The target is an Arm DNA-binding domain-containing protein from Bacteroidaceae, possibly a single domain of a longer chain. Its site spans a stretch of beta strands and the face of a neighbouring helix. The binder is an 80-residue minibinder that meets this site mainly through its first helix. All structures here are models, and every effect on binding comes from calculation rather than measurement.

Target sequence: MKSTFSVIYYLKRQVVKKDGTVPVMGRITVDGSQTQFSCKLTVDPKLWDTKGGRVTGRSTAALETNRMLDKMRVRINKHYQEIMERDNS

Starting binder: QSKLERIYLYTQSEQILAKKAPGVSPEDIPVEVYNAMTAIAVNPGSISEEEFKQILKDNFPPEKIKNVDVKEIIKELEKQ

A model of the two together, with the target as the first chain:
Amino acid sequence: MKSTFSVIYYLKRQVVKKDGTVPVMGRITVDGSQTQFSCKLTVDPKLWDTKGGRVTGRSTAALETNRMLDKMRVRINKHYQEIMERDNS
Amino acid sequence: QSKLERIYLYTQSEQILAKKAPGVSPEDIPVEVYNAMTAIAVNPGSISEEEFKQILKDNFPPEKIKNVDVKEIIKELEKQ
């Protein structure tokens, strides 16, 4: 059974804000199809862990950003689970 | 709509409501509201302003949606 679902975060590096921060994007993948969305967050690109999809460091801003990204992933996963449950009933 | 499109539109709907109806907790948004917002995004004009306002009234306490600008929500959804 190929039931795949993932959410990853990456930077839109072609857009650099005046303060040097870069927008964070999300990518949703379901069964080989994918789409992108804006997380409505910006980060210092020097602090971005590309492999981990998160902000490094222990500043208040880094911890808050990672908390928001984690919460977003949980909600998107919840949407996926609810839609799968409804489609199967 | 594909599963991917529905997940995407539910996510966008949640973000729009969080911005335009801050009294509404994301955990309390019922599937009827998600489905109505998805329909507006996919088929502009399929749900009137009056119908969408009634859907909100049917699904949330009045104090949570008191200052909600329904026209602006519809406008944001149609951009999707």

On the strand side, binder L4 lies among target I28, V30, S33, Q34 and T35, and binder Y8 covers target T35 and F37. On the helix side, binder R6, Y10 and E14 face target residues running from R75 to D87. The starting binder is the initial reference. Each design is built on the current reference and compared with it, and its substitutions carry forward only if it takes over that role.

With E14->I and N35->A, computed binding goes down sharply. In the reference, binder E14 forms a salt bridge with target R75 and a hydrogen bond to target H79, while binder N35 only grazes target R86. Isoleucine can make neither polar bond, which is a plausible cause. However, the model cannot place this binder reliably, and the two substitutions are not separated.

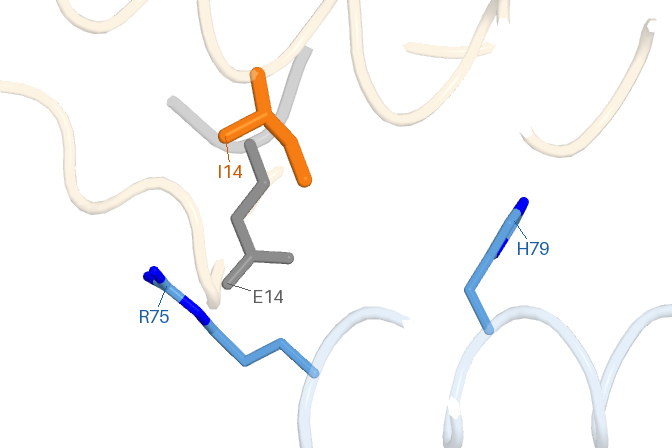
E14->I beside target R75 and H79, with the old side chain in gray, the new one in orange and target residues in blue. Here and below, any dashes link polar atoms that lie close in one sampled model; the discussion ignores those that don't recur across predictions.

Q12->M sends computed binding up. The glutamine, in the binder's first helix, hardly reaches target F37. Methionine settles against that ring, although binder Y8 loses its own contact with it. A flexible nonpolar side chain probably suits the aromatic surface better than an amide does. This design becomes the reference.

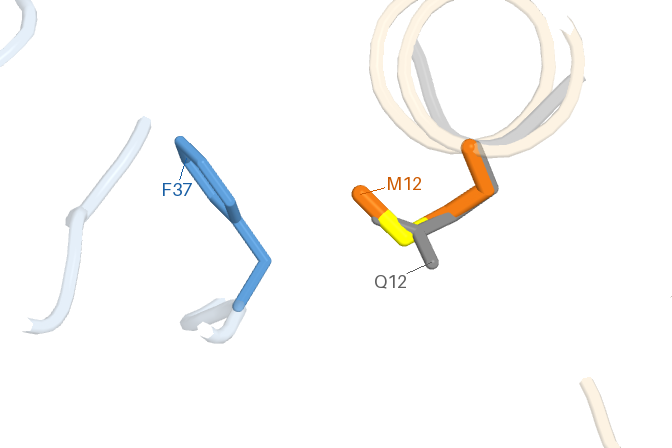
Q12->M next to target F37.

R6->K leaves computed binding essentially level. Like arginine, lysine leans on target I83 and pairs with target D87, near the positive charge of target R86. Binder I7 gains contact with I83, and binder K3 loses a salt bridge to target D31. Either positive side chain appears to serve, and the reference keeps R6.

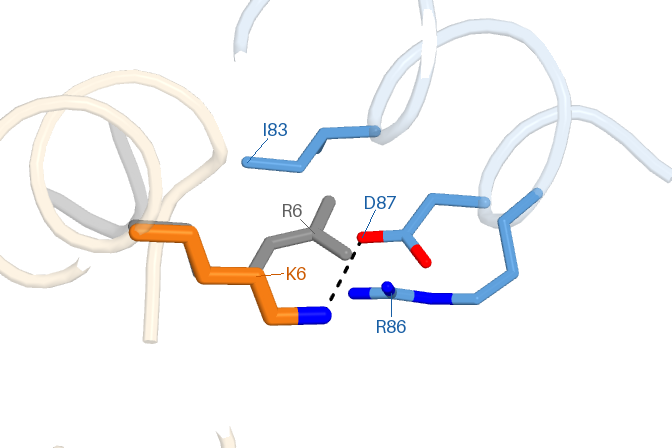
R6->K among target I83, R86 and D87.

After R6->E, computed binding drops steeply. Glutamate still touches target I83, but its salt bridge is to target R86 instead of D87. Binder Y10 loses its hydrogen bond to R86 and its contact with I83, and binder K3 loses target D31. Replacing a repulsion with an ion pair looks attractive, yet the acid may draw R86 away from Y10 while repelling D87.

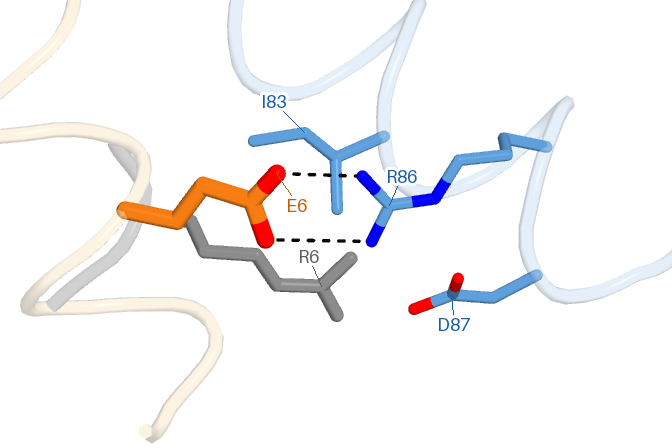
R6->E with target I83, R86 and D87.

The pair L4->S and E27->D raises computed binding. Serine gives up leucine's contact with target V30 but hydrogen-bonds to target S33 and T35, including the T35 backbone. In the binder's loop, D27 forms a salt bridge with target R75, which E27 only brushes in the reference. Contacts shift elsewhere too: the binder's E5 backbone bonds to T35, and binder Y8 replaces M12 against target F37. Either substitution could supply the gain, and both enter the reference.

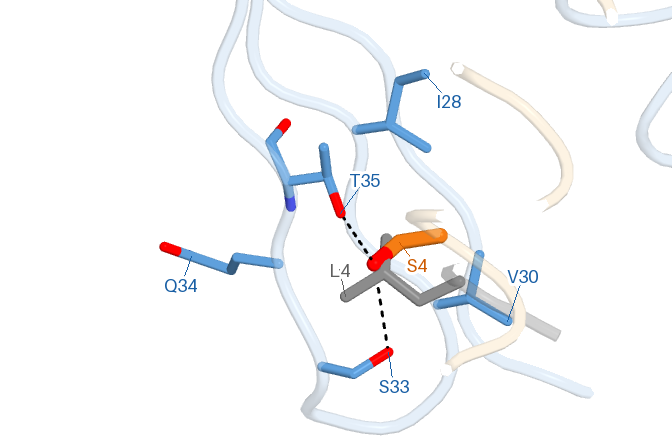
L4->S against target I28, V30, S33, Q34 and T35.

Combining S4->L, Y8->F and Y10->F takes computed binding far down. Leucine regains target V30 at the expense of serine's hydrogen bonds. Binder F8 keeps target T35 but misses F37, and binder F10 keeps target H79 but loses I83 and the hydrogen bond to R86. The missing tyrosine hydroxyls may matter, though three simultaneous changes leave the cause open.

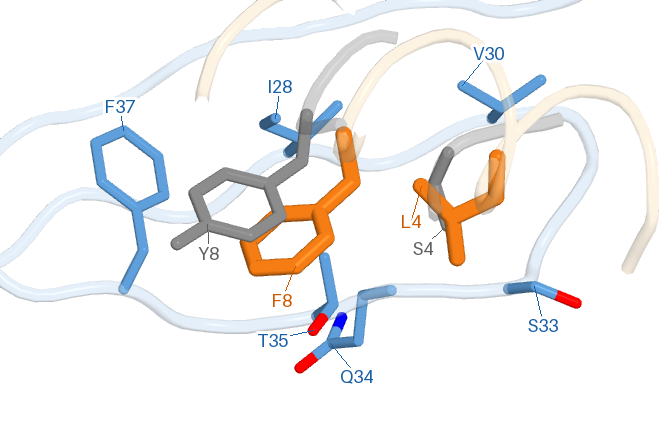
S4->L and Y8->F with target I28, V30, S33, Q34, T35 and F37.

For S4->L, I7->V and E14->D, computed binding goes up. Leucine again trades hydrogen bonds for wider contact with the strands. The smaller valine holds target I28 and Y80 but releases I76. Aspartate lies against target R75 and hydrogen-bonds to H79, in place of glutamate's salt bridge to R75. Binder M12 returns to target F37, binder Q15 bonds to the target S38 backbone, and the binder's P26 backbone bonds to R75.

The shorter side chains may let the helix seat differently, but no single substitution can be credited. All three join the reference. Since S4->L also appears in the preceding design, its value cannot be read from either result alone.

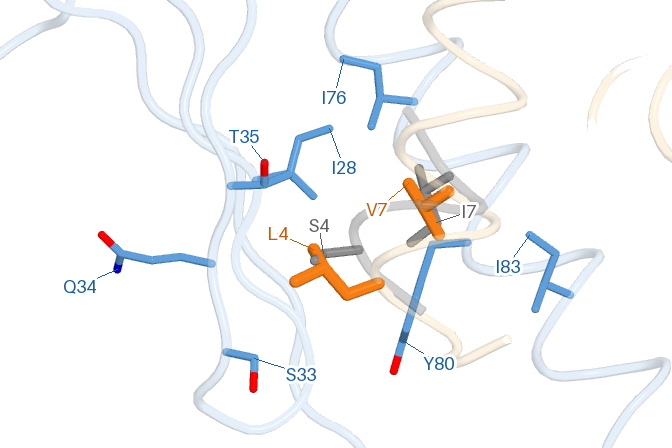
S4->L and I7->V near target I28, S33, Q34, T35, I76, Y80 and I83.

Computed binding falls heavily with K3->R, D14->S and Q15->L. Arginine keeps lysine's salt bridge to target D87 and adds bonds to target D31 and S3, while leaving V30. Serine scarcely reaches target R75 or H79. Leucine abandons the target S38 backbone and K40 for F37, which binder M12 loses. The polar contacts lost at positions 14 and 15 may outweigh those gained at position 3.

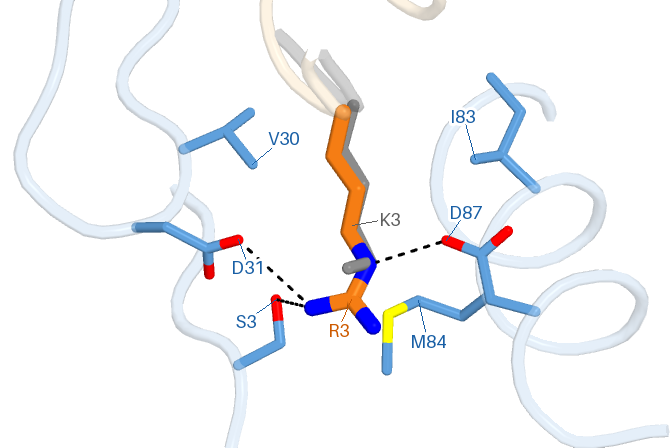
K3->R with target S3, V30, D31, I83, M84 and D87.

L4->Q with Y8->E gives a large decrease in computed binding. Glutamine retains most of leucine's neighbours but not target I28. Glutamate hydrogen-bonds to target T35 and still touches F37, though binder M12 comes off that ring. Both substitutions put polar groups on a partly nonpolar surface, a likely cost that new bonds to target R75 do not offset.

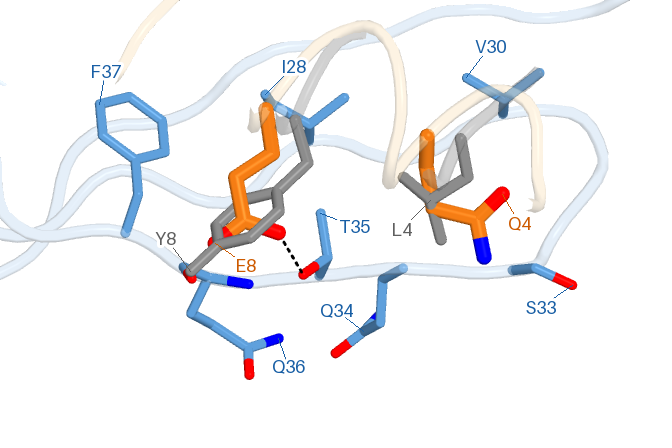
L4->Q and Y8->E over target I28, V30 and S33 through F37.

The design with L4->I, T11->M and Q15->E has far lower computed binding. Isoleucine meets the same target residues as leucine, and methionine, like threonine, touches target F37 and I76. Glutamate exchanges the hydrogen bond to the target S38 backbone for a salt bridge with K40. Binder P26 and D27 lose their bonds to target R75, and binder M12 loses F37. These wider losses suggest a shifted fit, without showing which substitution causes it.

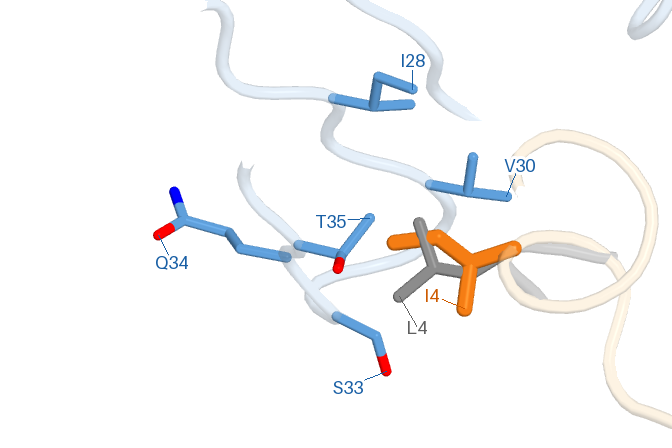
L4->I beside target I28, V30, S33, Q34 and T35.

Under L4->I, Y8->P and Y34->F, computed binding goes down by a wide margin. No dependable bound arrangement emerges, so the new contacts are unknown. In the reference, binder L4 and Y8 cover the strands, and Y34, from the binder's second helix, touches target H79. Proline is a natural suspect because it removes a ring and a backbone hydrogen bond within the main binding helix.

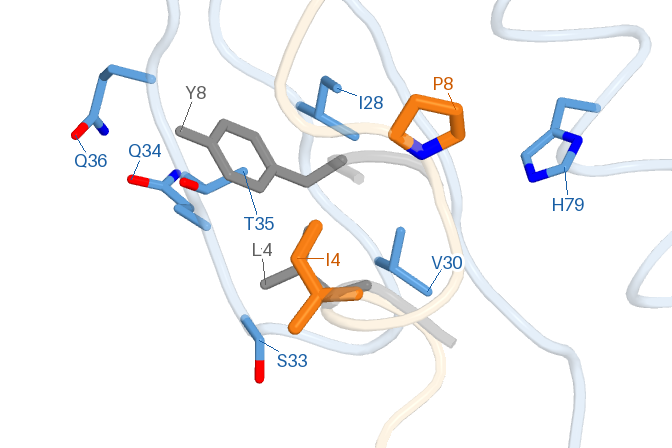
L4->I and Y8->P with target I28, V30, S33 through Q36, and H79.

D14->N on its own lowers computed binding greatly. Asparagine is nearly the same size as aspartate and still rests against target R75, but the hydrogen bond to target H79 disappears. The position appears to need an acid between these two target side chains. That reading also fits the earlier losses in designs carrying isoleucine or serine here.

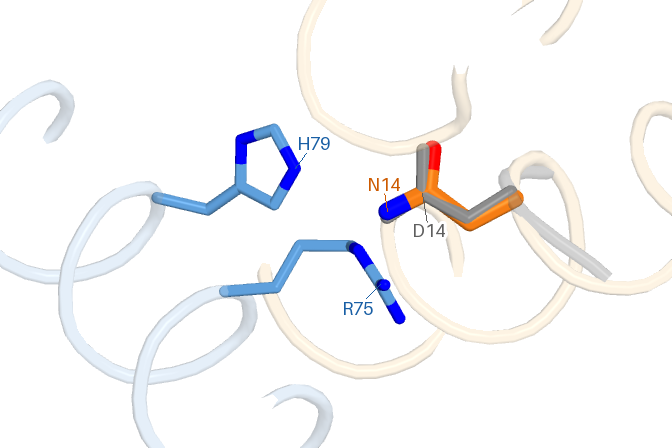
D14->N beside target R75 and H79.

Together, L4->W, R6->T and M12->L cut computed binding severely. Tryptophan reaches only target V30 and S33, suggesting that it is too bulky to sit where leucine does. Threonine keeps target I83 but loses the salt bridge to D87. Leucine at position 12 leaves target F37 and finds no lasting partner. Each position gives something up, so the cost cannot be assigned to one.

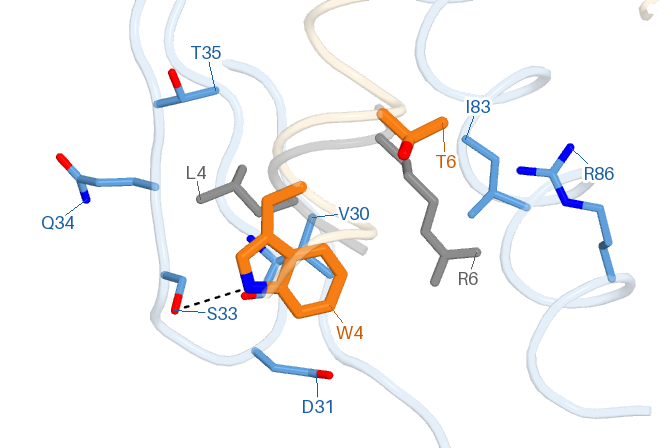
L4->W and R6->T near target V30, D31, S33, Q34, T35, I83 and R86.

A steep decline in computed binding follows L4->T, Q15->E and N35->Q. Threonine picks up target T29 and loses T35. Binder E15 drops the bond to the target S38 backbone and only skims K40 and M72, while binder Q35 loses asparagine's faint contact with target R86. The bonds from binder Y10 to R86 and from binder P26 to target R75 also go. Unlike glutamine, charged glutamate has no side-chain hydrogen bond donor, which may explain the loss of the S38 bond in both designs carrying it.

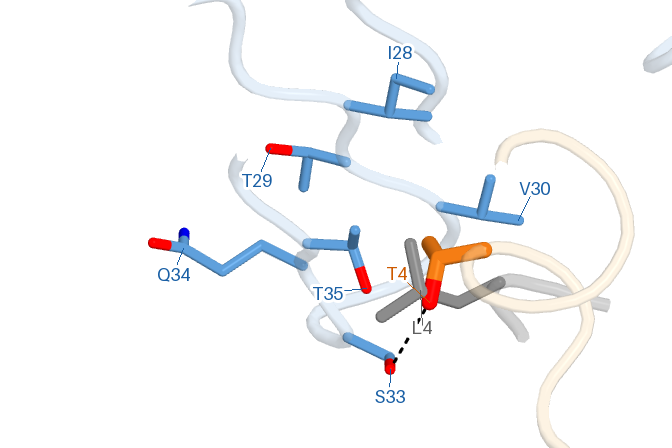
L4->T with target I28, T29, V30, S33, Q34 and T35.

Y8->F and T11->I move computed binding down. Phenylalanine again stays on target T35 and loses F37. Isoleucine keeps threonine's contacts with target F37 and I76 and adds I28. The extra nonpolar contact does not bring a net gain, though either substitution could be responsible.

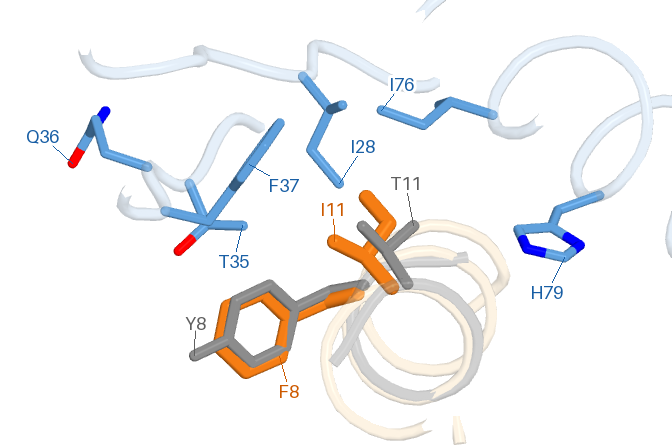
T11->I and Y8->F among target I28, T35, Q36, F37, I76 and H79.

With L4->Y and V31->Y, computed binding is much reduced, and the binder's position on the target is uncertain. In the reference, binder L4 fits against the strands, while V31 in the binder's second helix just grazes target R86. A large ring could crowd either spot, but there are no reliable new contacts to confirm this.

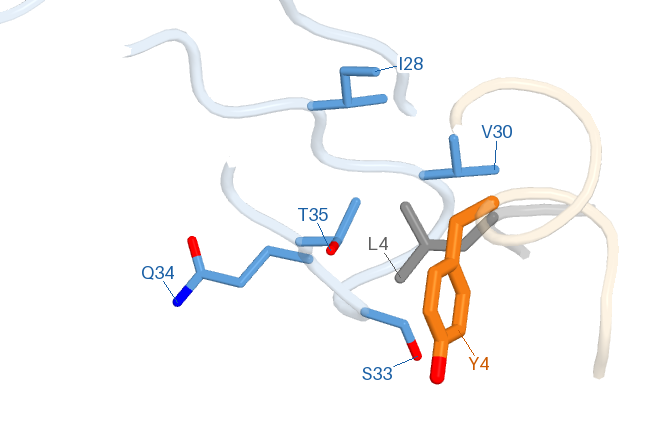
L4->Y near target I28, V30, S33, Q34 and T35.

Y8->E alone pushes computed binding far down. Glutamate hydrogen-bonds to target T35, but both it and binder M12 are out of contact with target F37. The new bond apparently cannot replace the tyrosine's coverage of this surface. This substitution could by itself account for the earlier loss when it is paired with L4->Q.

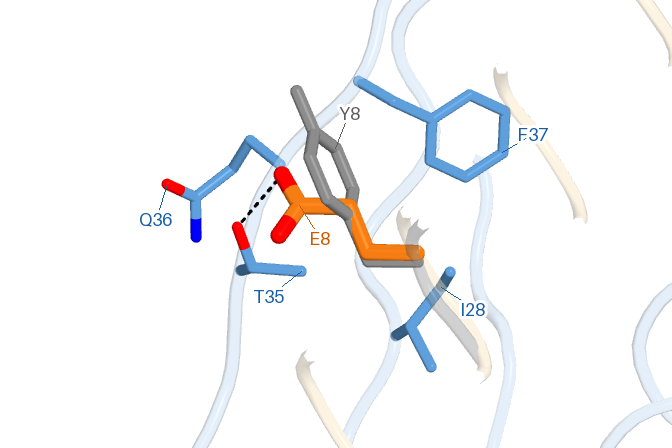
Y8->E with target I28, T35, Q36 and F37.

Y10->F, T11->L and P26->E yield lower computed binding. Phenylalanine holds target H79 and I83 but has no hydroxyl for R86. Leucine keeps target F37 and I76, and the backbone at binder position 26 still bonds to target R75. Binder M12 loses F37, while binder K3, D14 and Y34 gain polar bonds. With gains and losses mixed, the contacts do not settle the cause.

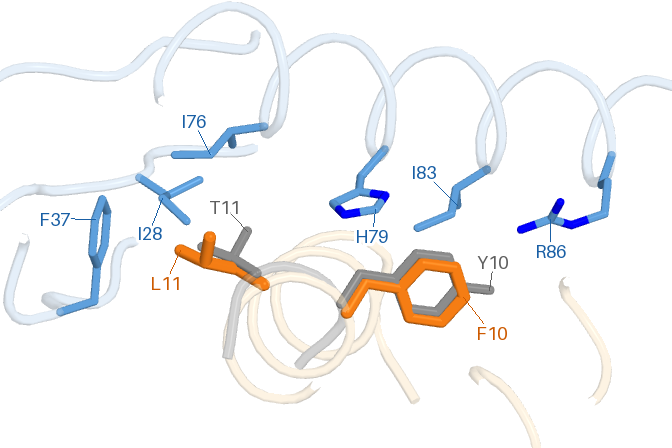
T11->L and Y10->F beside target I28, F37, I76, H79, I83 and R86.

The best design overall is the reference carrying I7->V, Q12->M, E14->D and E27->D, with position 4 back at its original leucine. Its computed binding is far above that of the starting binder, and its interface is predicted with confidence.

Final binder: QSKLERVYLYTMSDQILAKKAPGVSPDDIPVEVYNAMTAIAVNPGSISEEEFKQILKDNFPPEKIKNVDVKEIIKELEKQ

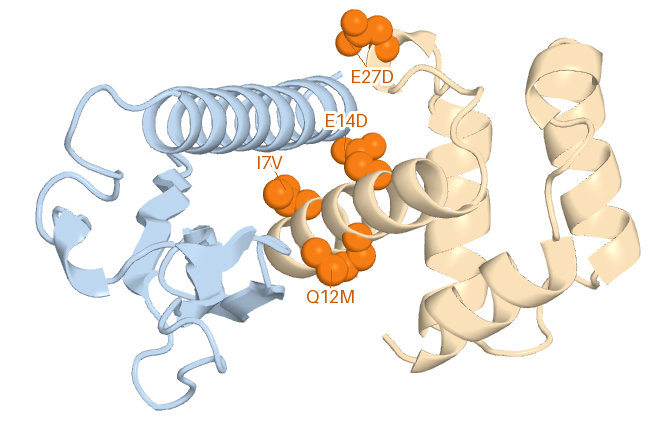
The whole final complex, with the target in pale blue, the binder in pale orange and side chains that differ from the start as orange spheres.

Against the target's strands, the predictions favor tyrosine at binder position 8 over target T35 and F37, and methionine at 12 beside F37. Leucine at 4 and valine at 7 cover target I28, with threonine at 11 spanning target F37 and I76 and glutamine at 15 bonding to the target S38 backbone. Position 4 also accommodates serine in one improved design. Its other replacements, including large aromatics, appear only in unfavorable combinations and are never tested alone.

Along the target's helix, the predictions favor matched charges: arginine or lysine at binder position 6 facing target D87, and an acid at 14 by target R75 and H79. The best design supports these with binder K3 at D87, D27 and the P26 backbone at R75, Y34 against H79, and Y10 bonding to target R86. The clearest things to avoid are glutamate at 6 or 8 and neutral asparagine at 14, each of which alone causes a large predicted loss. On less direct evidence, the predictions also disfavor removing the hydroxyls of Y8 and Y10, enlarging T11 or replacing Q15.